A tyrosine flanked by glycines, in the first turn of a helix, is the landmark of this site on a histidine kinase from Actinomycetes. All structures and outcomes here are model predictions, with no experiment behind them.

Target sequence: MLEARAAIRGLRPPVLDDLGLAGGLASLARSIPQIDLEVELDDTRLPEHIELALYRIAQECLQNVVKHANAKTARLCFSVDGGTARLEIADDGIGFNTSEQPLGGDEMGGYGLLSMAERAELVGGQLHIRSRAGSGTTVTATIPLTTR

Starting minibinder: SPLVAANGEAEFTPEVWALLREVRRIVERVVDEVDRSGGDLYELMRERVAANLSPEHRRMFLEMPRNFKENFFREVRRAVQQ

Modelled complex:
Amino acid sequence: MLEARAAIRGLRPPVLDDLGLAGGLASLARSIPQIDLEVELDDTRLPEHIELALYRIAQECLQNVVKHANAKTARLCFSVDGGTARLEIADDGIGFNTSEQPLGGDEMGGYGLLSMAERAELVGGQLHIRSRAGSGTTVTATIPLTTR
Amino acid sequence: SPLVAANGEAEFTPEVWALLREVRRIVERVVDEVDRSGGDLYELMRERVAANLSPEHRRMFLEMPRNFKENFFREVRRAVQQ
Repeated sequence: MLEARAAIRGLRPPVLDDLGLAGGLASLARSIPQIDLEVELDDTRLPEHIELALYRIAQECLQNVVKHANAKTARLCFSVDGGTARLEIADDGIGFNTSEQPLGGDEMGGYGLLSMAERAELVGGQLHIRSRAGSGTTVTATIPLTTR
Repeated sequence: SPLVAANGEAEFTPEVWALLREVRRIVERVVDEVDRSGGDLYELMRERVAANLSPEHRRMFLEMPRNFKENFFREVRRAVQQ
């Protein structure tokens, strides 16, 4: 059942309107109490489409941490510096599986990662992922902020 | 391996994203064009990807972990059929 209210929620979470991206990210962080999540959030407001893109990337990353990383700790950072917005999520989990042996349904899929990269690109940014088996994963989204 | 940086870490770079976009495009076309009732769809996906990629992307794709590639094909197929 998708009503007009559900569609609105699917496109833009109310917390972004009320509290901006920093408030939205803080809300996401509170939703995963099972992980020791260090949070560092710039409260700078951004254009709505950029805030939404970064929120959705963070949401997907944190879901991946919960579902796939088997991490004890993670770090969520958002900053605006030198005309660039930067979102970073890093965990201390199992990292990306580069072996020939599949791990079943617990593995992070390349399609979801590509979708996050495309979200960043739609707003003029890019996504970079680094991972080492047994040493966790770092996802970084960088979005240049255009004053033009 | 194109997913492994010089320091031994797995890394998804812009070049990797470009490759995966091309692979997705090719696989989507295969799914759309092939009768699902016959043949080995995933072998056809592999063959078409290898045939249609640039030489550099083909080398990168061949060196990627097999489980990653198979899972990626499966995910694309599901997305097209949904």

The binder has 82 residues, so any higher number belongs to the target. Its helix 4 covers that tyrosine, Y111, its helix 1 meets L113 to E121, and its N-terminal loop runs along the strand from I129 to R132. Each mutant is made from and compared with the parent, the best design so far.

## Mutant 1: A10Q+E11D+F68Y

Binder A10 lies against target F96 and pairs backbones with S131, E11 engages H128 and R130, and F68 touches F96 and G110. By the model's reckoning, this mutant is a far weaker binder than the parent. It cannot be placed reliably on the target, so contacts cannot show which edit is responsible.

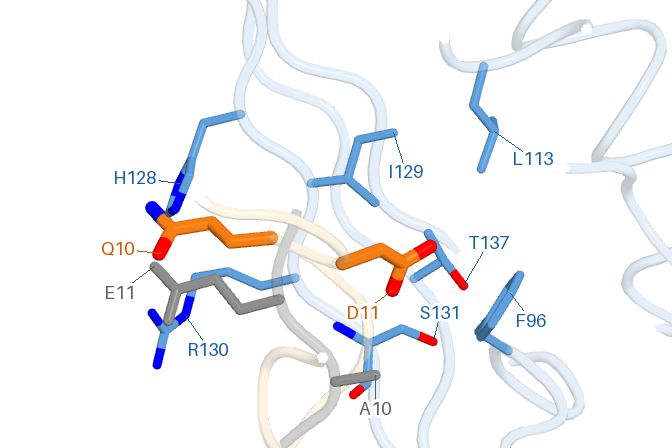
A10Q+E11D overlaid on the parent's pose near target F96, H128, R130 and S131, with old side chains gray, new ones orange and target residues blue. Only one of the repeated predictions is pictured each time, with dashes for its possible hydrogen bonds; some don't hold up in repeat predictions, and the text doesn't count them.

## Mutant 2: F72T

In helix 4, binder F72 rests on target G110, Y111 and L114. With F72T, the binder is predicted to grip the target better, and this becomes the parent. T72 hydrogen-bonds to the G110 backbone and binder F68 gains G109 and L113, though R66 loses its bond to E100. Glycine leaves backbone exposed, which probably suits a small hydroxyl side chain better than a ring.

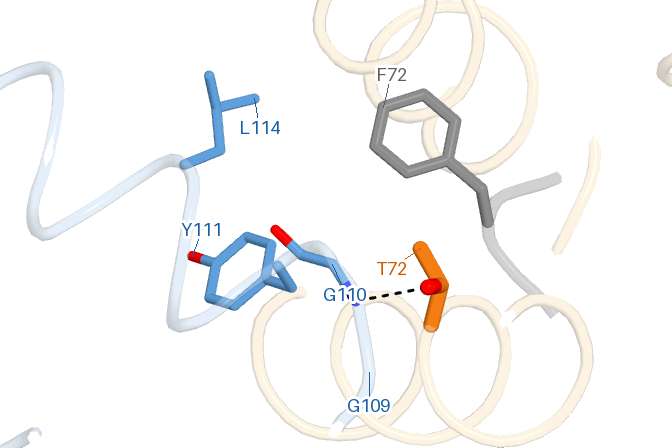
F72T beside target G110, Y111 and L114.

## Mutant 3: G8A+L20K+E75L

Binder G8 grazes target R132, L20 grazes G110 and L114, and E75 hydrogen-bonds to the backbone of G109 and Y111. The predicted binding verdict: greatly worsened. No dependable pose emerges. Leucine cannot make the glutamate's hydrogen bonds, a plausible cause, but the three edits are not separated.

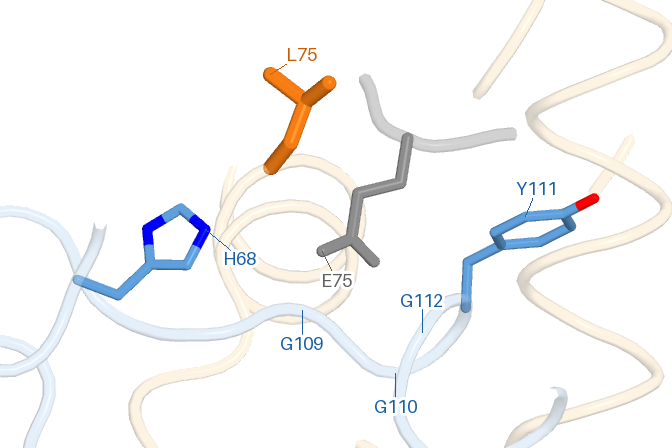
E75L overlaid on the parent's pose, near target G109 to G112.

## Mutant 4: N7G

In the binder's N-terminal loop, N7 hydrogen-bonds through its backbone to target R132. For N7G, the computed consequence is that binding holds about level, and the parent stays. G7 makes the same bond, suggesting that the asparagine side chain adds little.

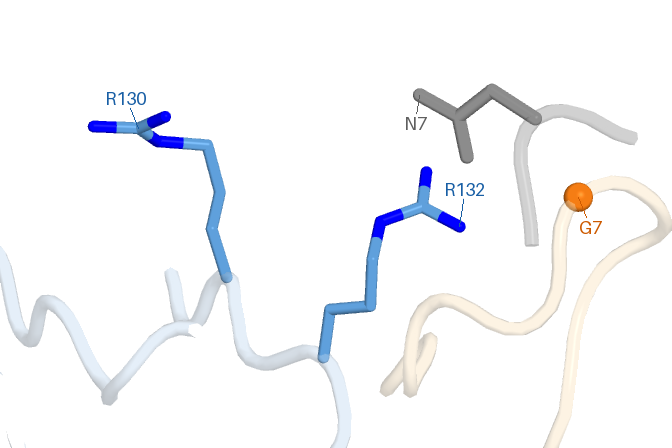
N7G near target R130 and R132.

## Mutant 5: E75W

Binder E75, in helix 4, lies against target G109 and Y111 and bonds to their backbone. E75W is predicted to be strongly affinity-lowering. The tryptophan touches G110 and Y111 without those bonds, and the pose shifts, costing binder R21 a salt bridge to E118. A large ring seems a poor substitute for a polar anchor.

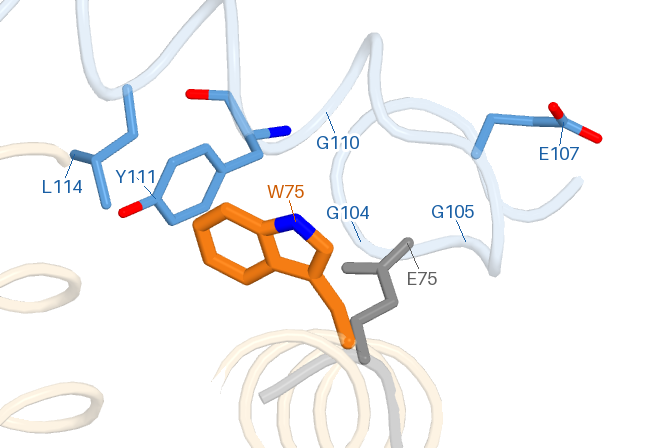
E75W near target G110 and Y111, with the parent overlaid on the new pose.

## Mutant 6: G8Q

Binder G8 only brushes target R132. Edited by G8Q, the binder is expected to bind less strongly. Q8 makes glancing contact with S131 and R132, while binder A10 stops packing against F96 and S131. Glycine may allow a loop shape that seats this nearby residue.

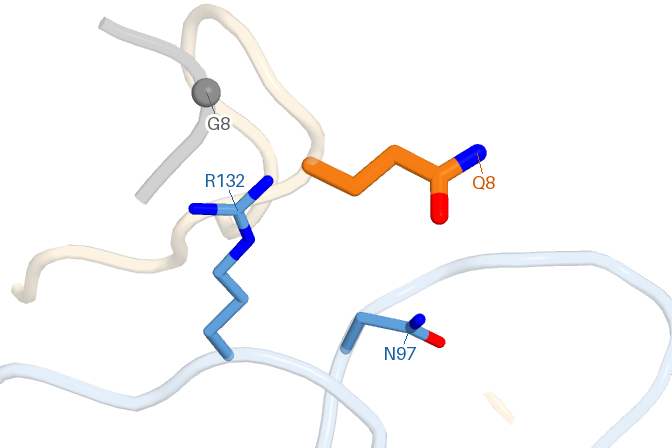
G8Q near target N97 and R132.

## Mutant 7: E75K

Binder E75 bonds to target G109 and Y111 just where a helix begins. The model reckons E75K a far weaker binder than the parent. Lysine still touches Y111 but makes neither hydrogen bond. A helix's first turn has free backbone NH groups and a partial positive charge, which likely favor a carboxylate over an amine.

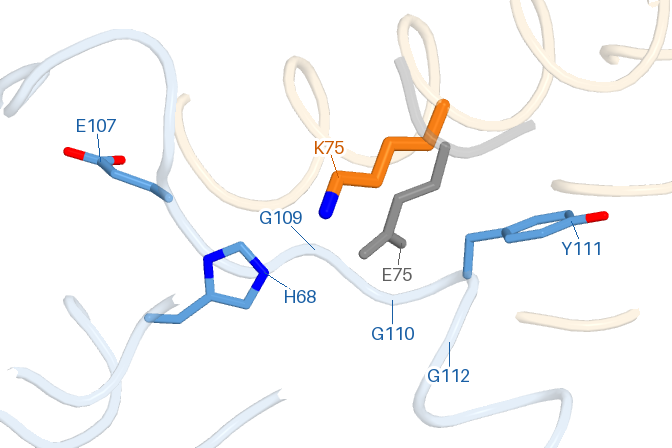
E75K facing target G109 to G112.

## Mutant 8: N7G+A10I+V76I

Binder N7 bonds to target R132, A10 sits on F96 and S131, and V76 touches Y111. With these edits, the modelled grip on the target is better, and all three pass into the new parent.

Those contacts persist, I10 also reaches T98, and binder N71 moves its hydrogen bond from the backbone of E107 to that of M108. Since N7G alone is neutral, fuller packing by one or both isoleucines is the likely explanation.

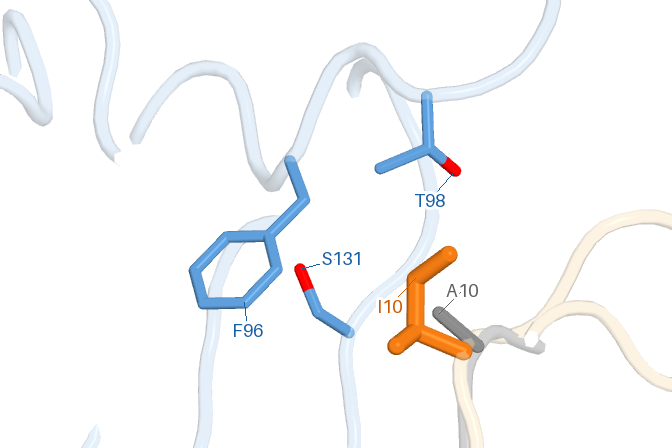
A10I beside target F96, T98 and S131.

## Mutant 9: R29E+T72F+I76V

Binder R29, in helix 1, has no lasting target contact, while T72 bonds to G110 and I76 touches Y111. The computed verdict on binding: much worsened. F72 regains Y111 and L114 but gives up the hydrogen bond, and binder F68 and N71 lose contacts with E107 to G109. The ring may hold helix 4 off that loop, though the other edits could contribute.

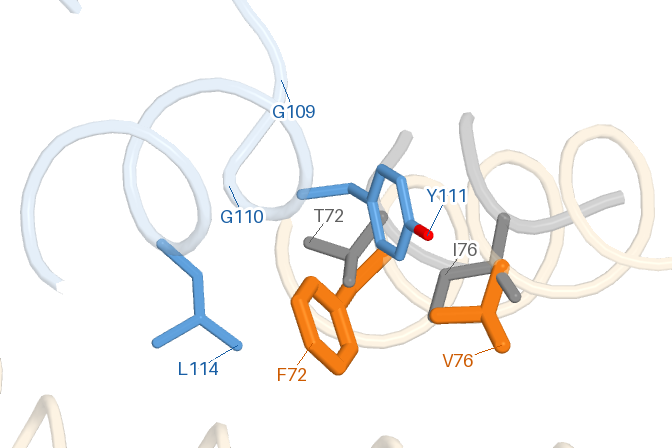
T72F+I76V beside target G110, Y111 and L114.

## Mutant 10: V31A+M45V+T72F

Binder V31 and M45, in helices 1 and 2, make no regular contact with the target; T72 bonds to G110. The predicted consequence is that binding worsens. F72 again trades the hydrogen bond for packing, and the same loop contacts disappear. That repetition points to T72F without isolating it.

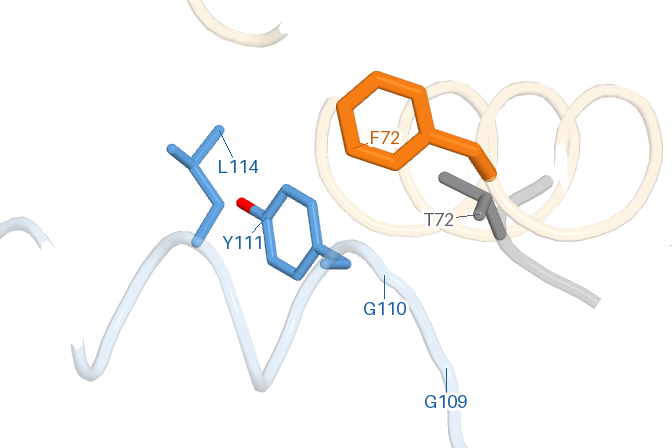
T72F near target G109 to Y111 and L114.

## Mutant 11: G8D+F12Y+W17L

Binder G8 skims target S131 and R132, while F12 and W17 together cover a hydrophobic patch of F96, L113, L114, A117 and I129. This mutant is computed to be sharply affinity-lowering. Y12 keeps the old ring's partners and D8 stays peripheral, but L17 reaches only A117, and binder G7 loses its bond to R132. An underfilled patch is a likely cause, perhaps alongside the loss of glycine 8.

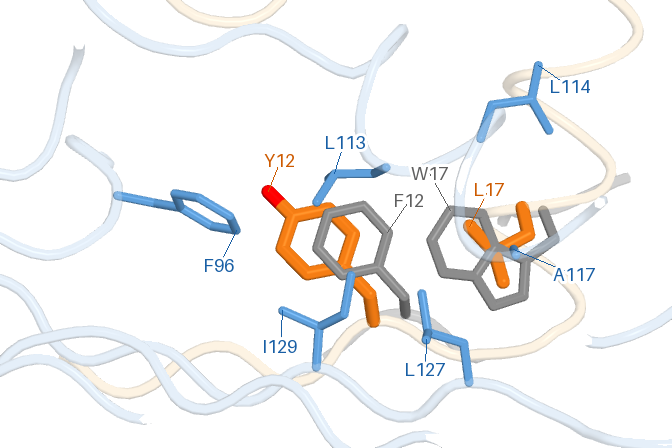
F12Y+W17L among target F96, L113, L114, A117 and I129.

## Mutant 12: I10V+E11A+T72S

Binder I10 touches target F96, T98 and S131, E11 has no stable partner, and T72 both touches and bonds to G110. So edited, the binder is expected to bind far less strongly. The hydrogen bonds at 10 and 72 survive, but V10 loses T98, S72 no longer packs against G110, and A11 merely brushes I129. Small packing losses may add up, though they hardly explain so large a drop.

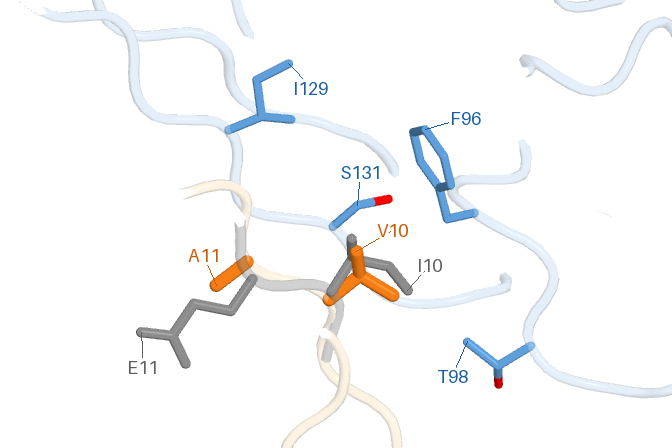
I10V+E11A near target F96, T98, I129 and S131.

## Mutant 13: L3F+I10P+E75Q

Binder L3 has no settled contact, I10 pairs backbones with target S131, and E75 now bonds to G109, G110 and Y111. By the model's reckoning, this is a much weaker binder than the parent.

F3 grazes T98. P10, lacking a backbone NH, loses the S131 pairing and touches R132 instead, while Q75 keeps only the Y111 bond of the three. Either loss could account for the result.

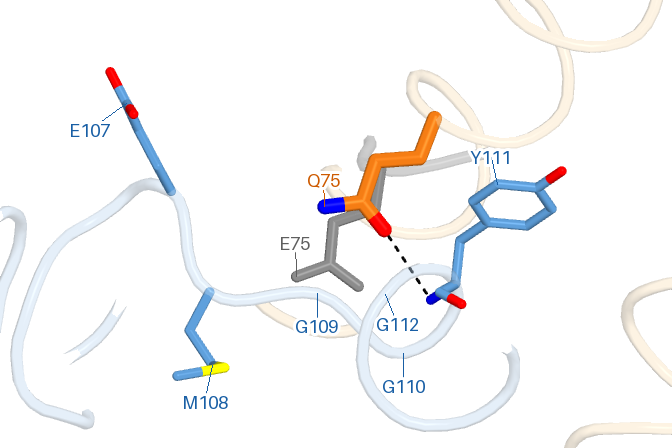
E75Q beside target G109, G110 and Y111.

## Mutant 14: E75R

Binder E75 holds the backbone of target G109 to Y111. With E75R, the binder's predicted grip is far worse. Arginine still lies against G109 and Y111, but bonds to the D106 backbone instead, and binder N71 loses E107 and M108. As with lysine, a positive hydrogen-bond donor appears mismatched to the start of this helix.

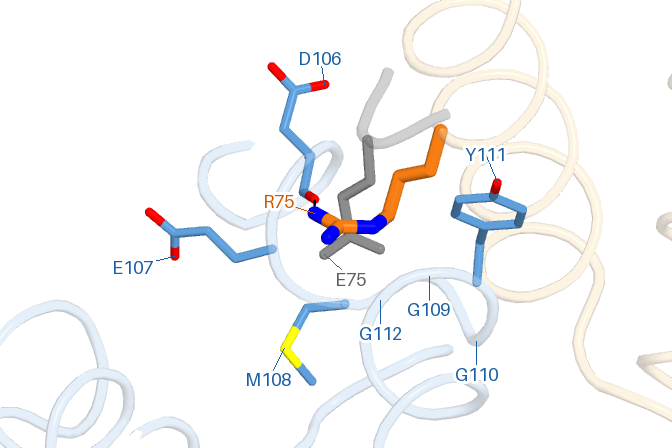
E75R along target D106 to G112.

## Mutant 15: T72F

Binder T72 sits on target G110 and bonds to its backbone. The modelled binding verdict: greatly worsened. F72 touches more target residues, yet that bond goes, along with the F68 contact to G109 and the N71 bond to M108.

This isolates the edit and supports the idea that bulk here disturbs the fit to the loop. The contacts do not explain why mutant 10 suffers less.

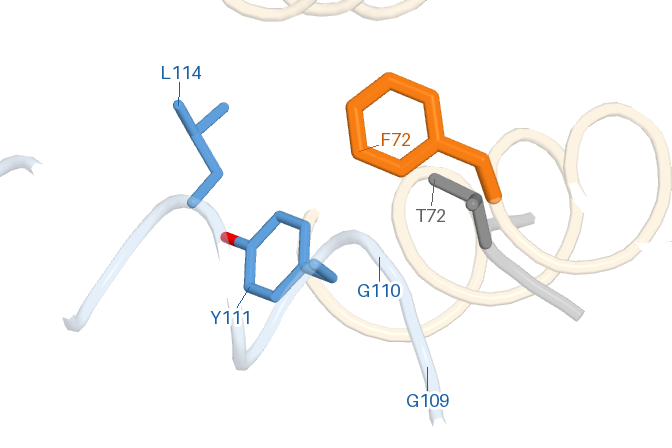
T72F against target G110, Y111 and L114.

## Mutant 16: E9D+L20V+E75Y

Binder E9 forms a salt bridge with target R130, L20 lightly touches G110 and L114, and E75 bonds to G109 through Y111. The computed consequence is that binding worsens greatly. The binder shifts: D9 pairs with R132, V20 meets L103, Y75 lies on L103 and G105, and the backbone bonds to S131 and R132 break. Losing E75 may be enough, judging by the single edits there.

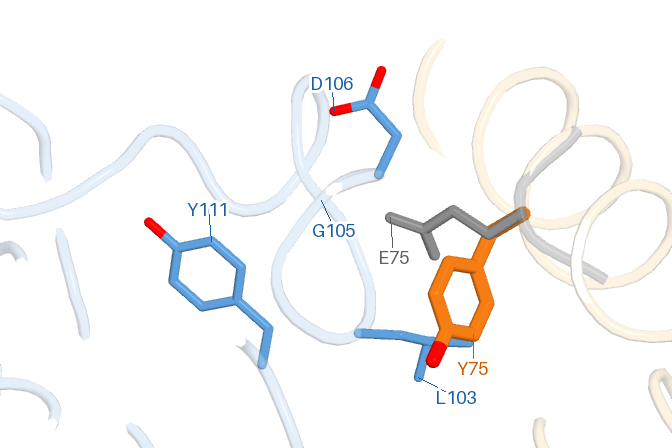
E75Y near target L103, G105 and Y111, with the parent overlaid on the new pose.

## What the target wants

The best design is mutant 8, which carries N7G+A10I+F72T+V76I and is predicted to bind far better than the start, with a confidently modelled interface.

Final sequence: SPLVAAGGEIEFTPEVWALLREVRRIVERVVDEVDRSGGDLYELMRERVAANLSPEHRRMFLEMPRNFKENTFREIRRAVQQ

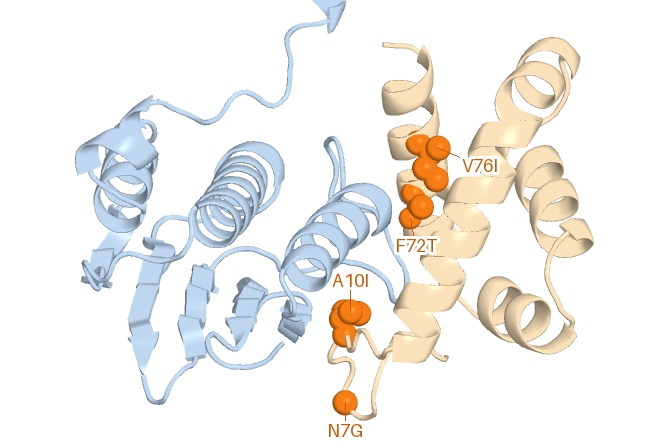
The final complex, target pale blue and binder pale orange, with side chains that differ from the start as orange spheres.

The predictions most clearly favor polar partners for the exposed backbone of target G109 to Y111: glutamate at binder position 75 and threonine at 72. Single edits argue against lysine, arginine or tryptophan at 75 and phenylalanine at 72, even though that ring touches more of the target.

Along the target strand, they favor glycine at binder position 8 and accept glycine or asparagine at 7. Isoleucine at 10, reaching T98 while pairing with S131, and isoleucine at 76, against Y111, have support only from combined edits. The same caution applies to avoiding proline at 10 and to keeping large aromatics at 12 and 17 over the hydrophobic patch. Binder E9, R21, R24 and R78 add modelled salt bridges to target R130, E121, E118 and D106, respectively, though none is tested alone.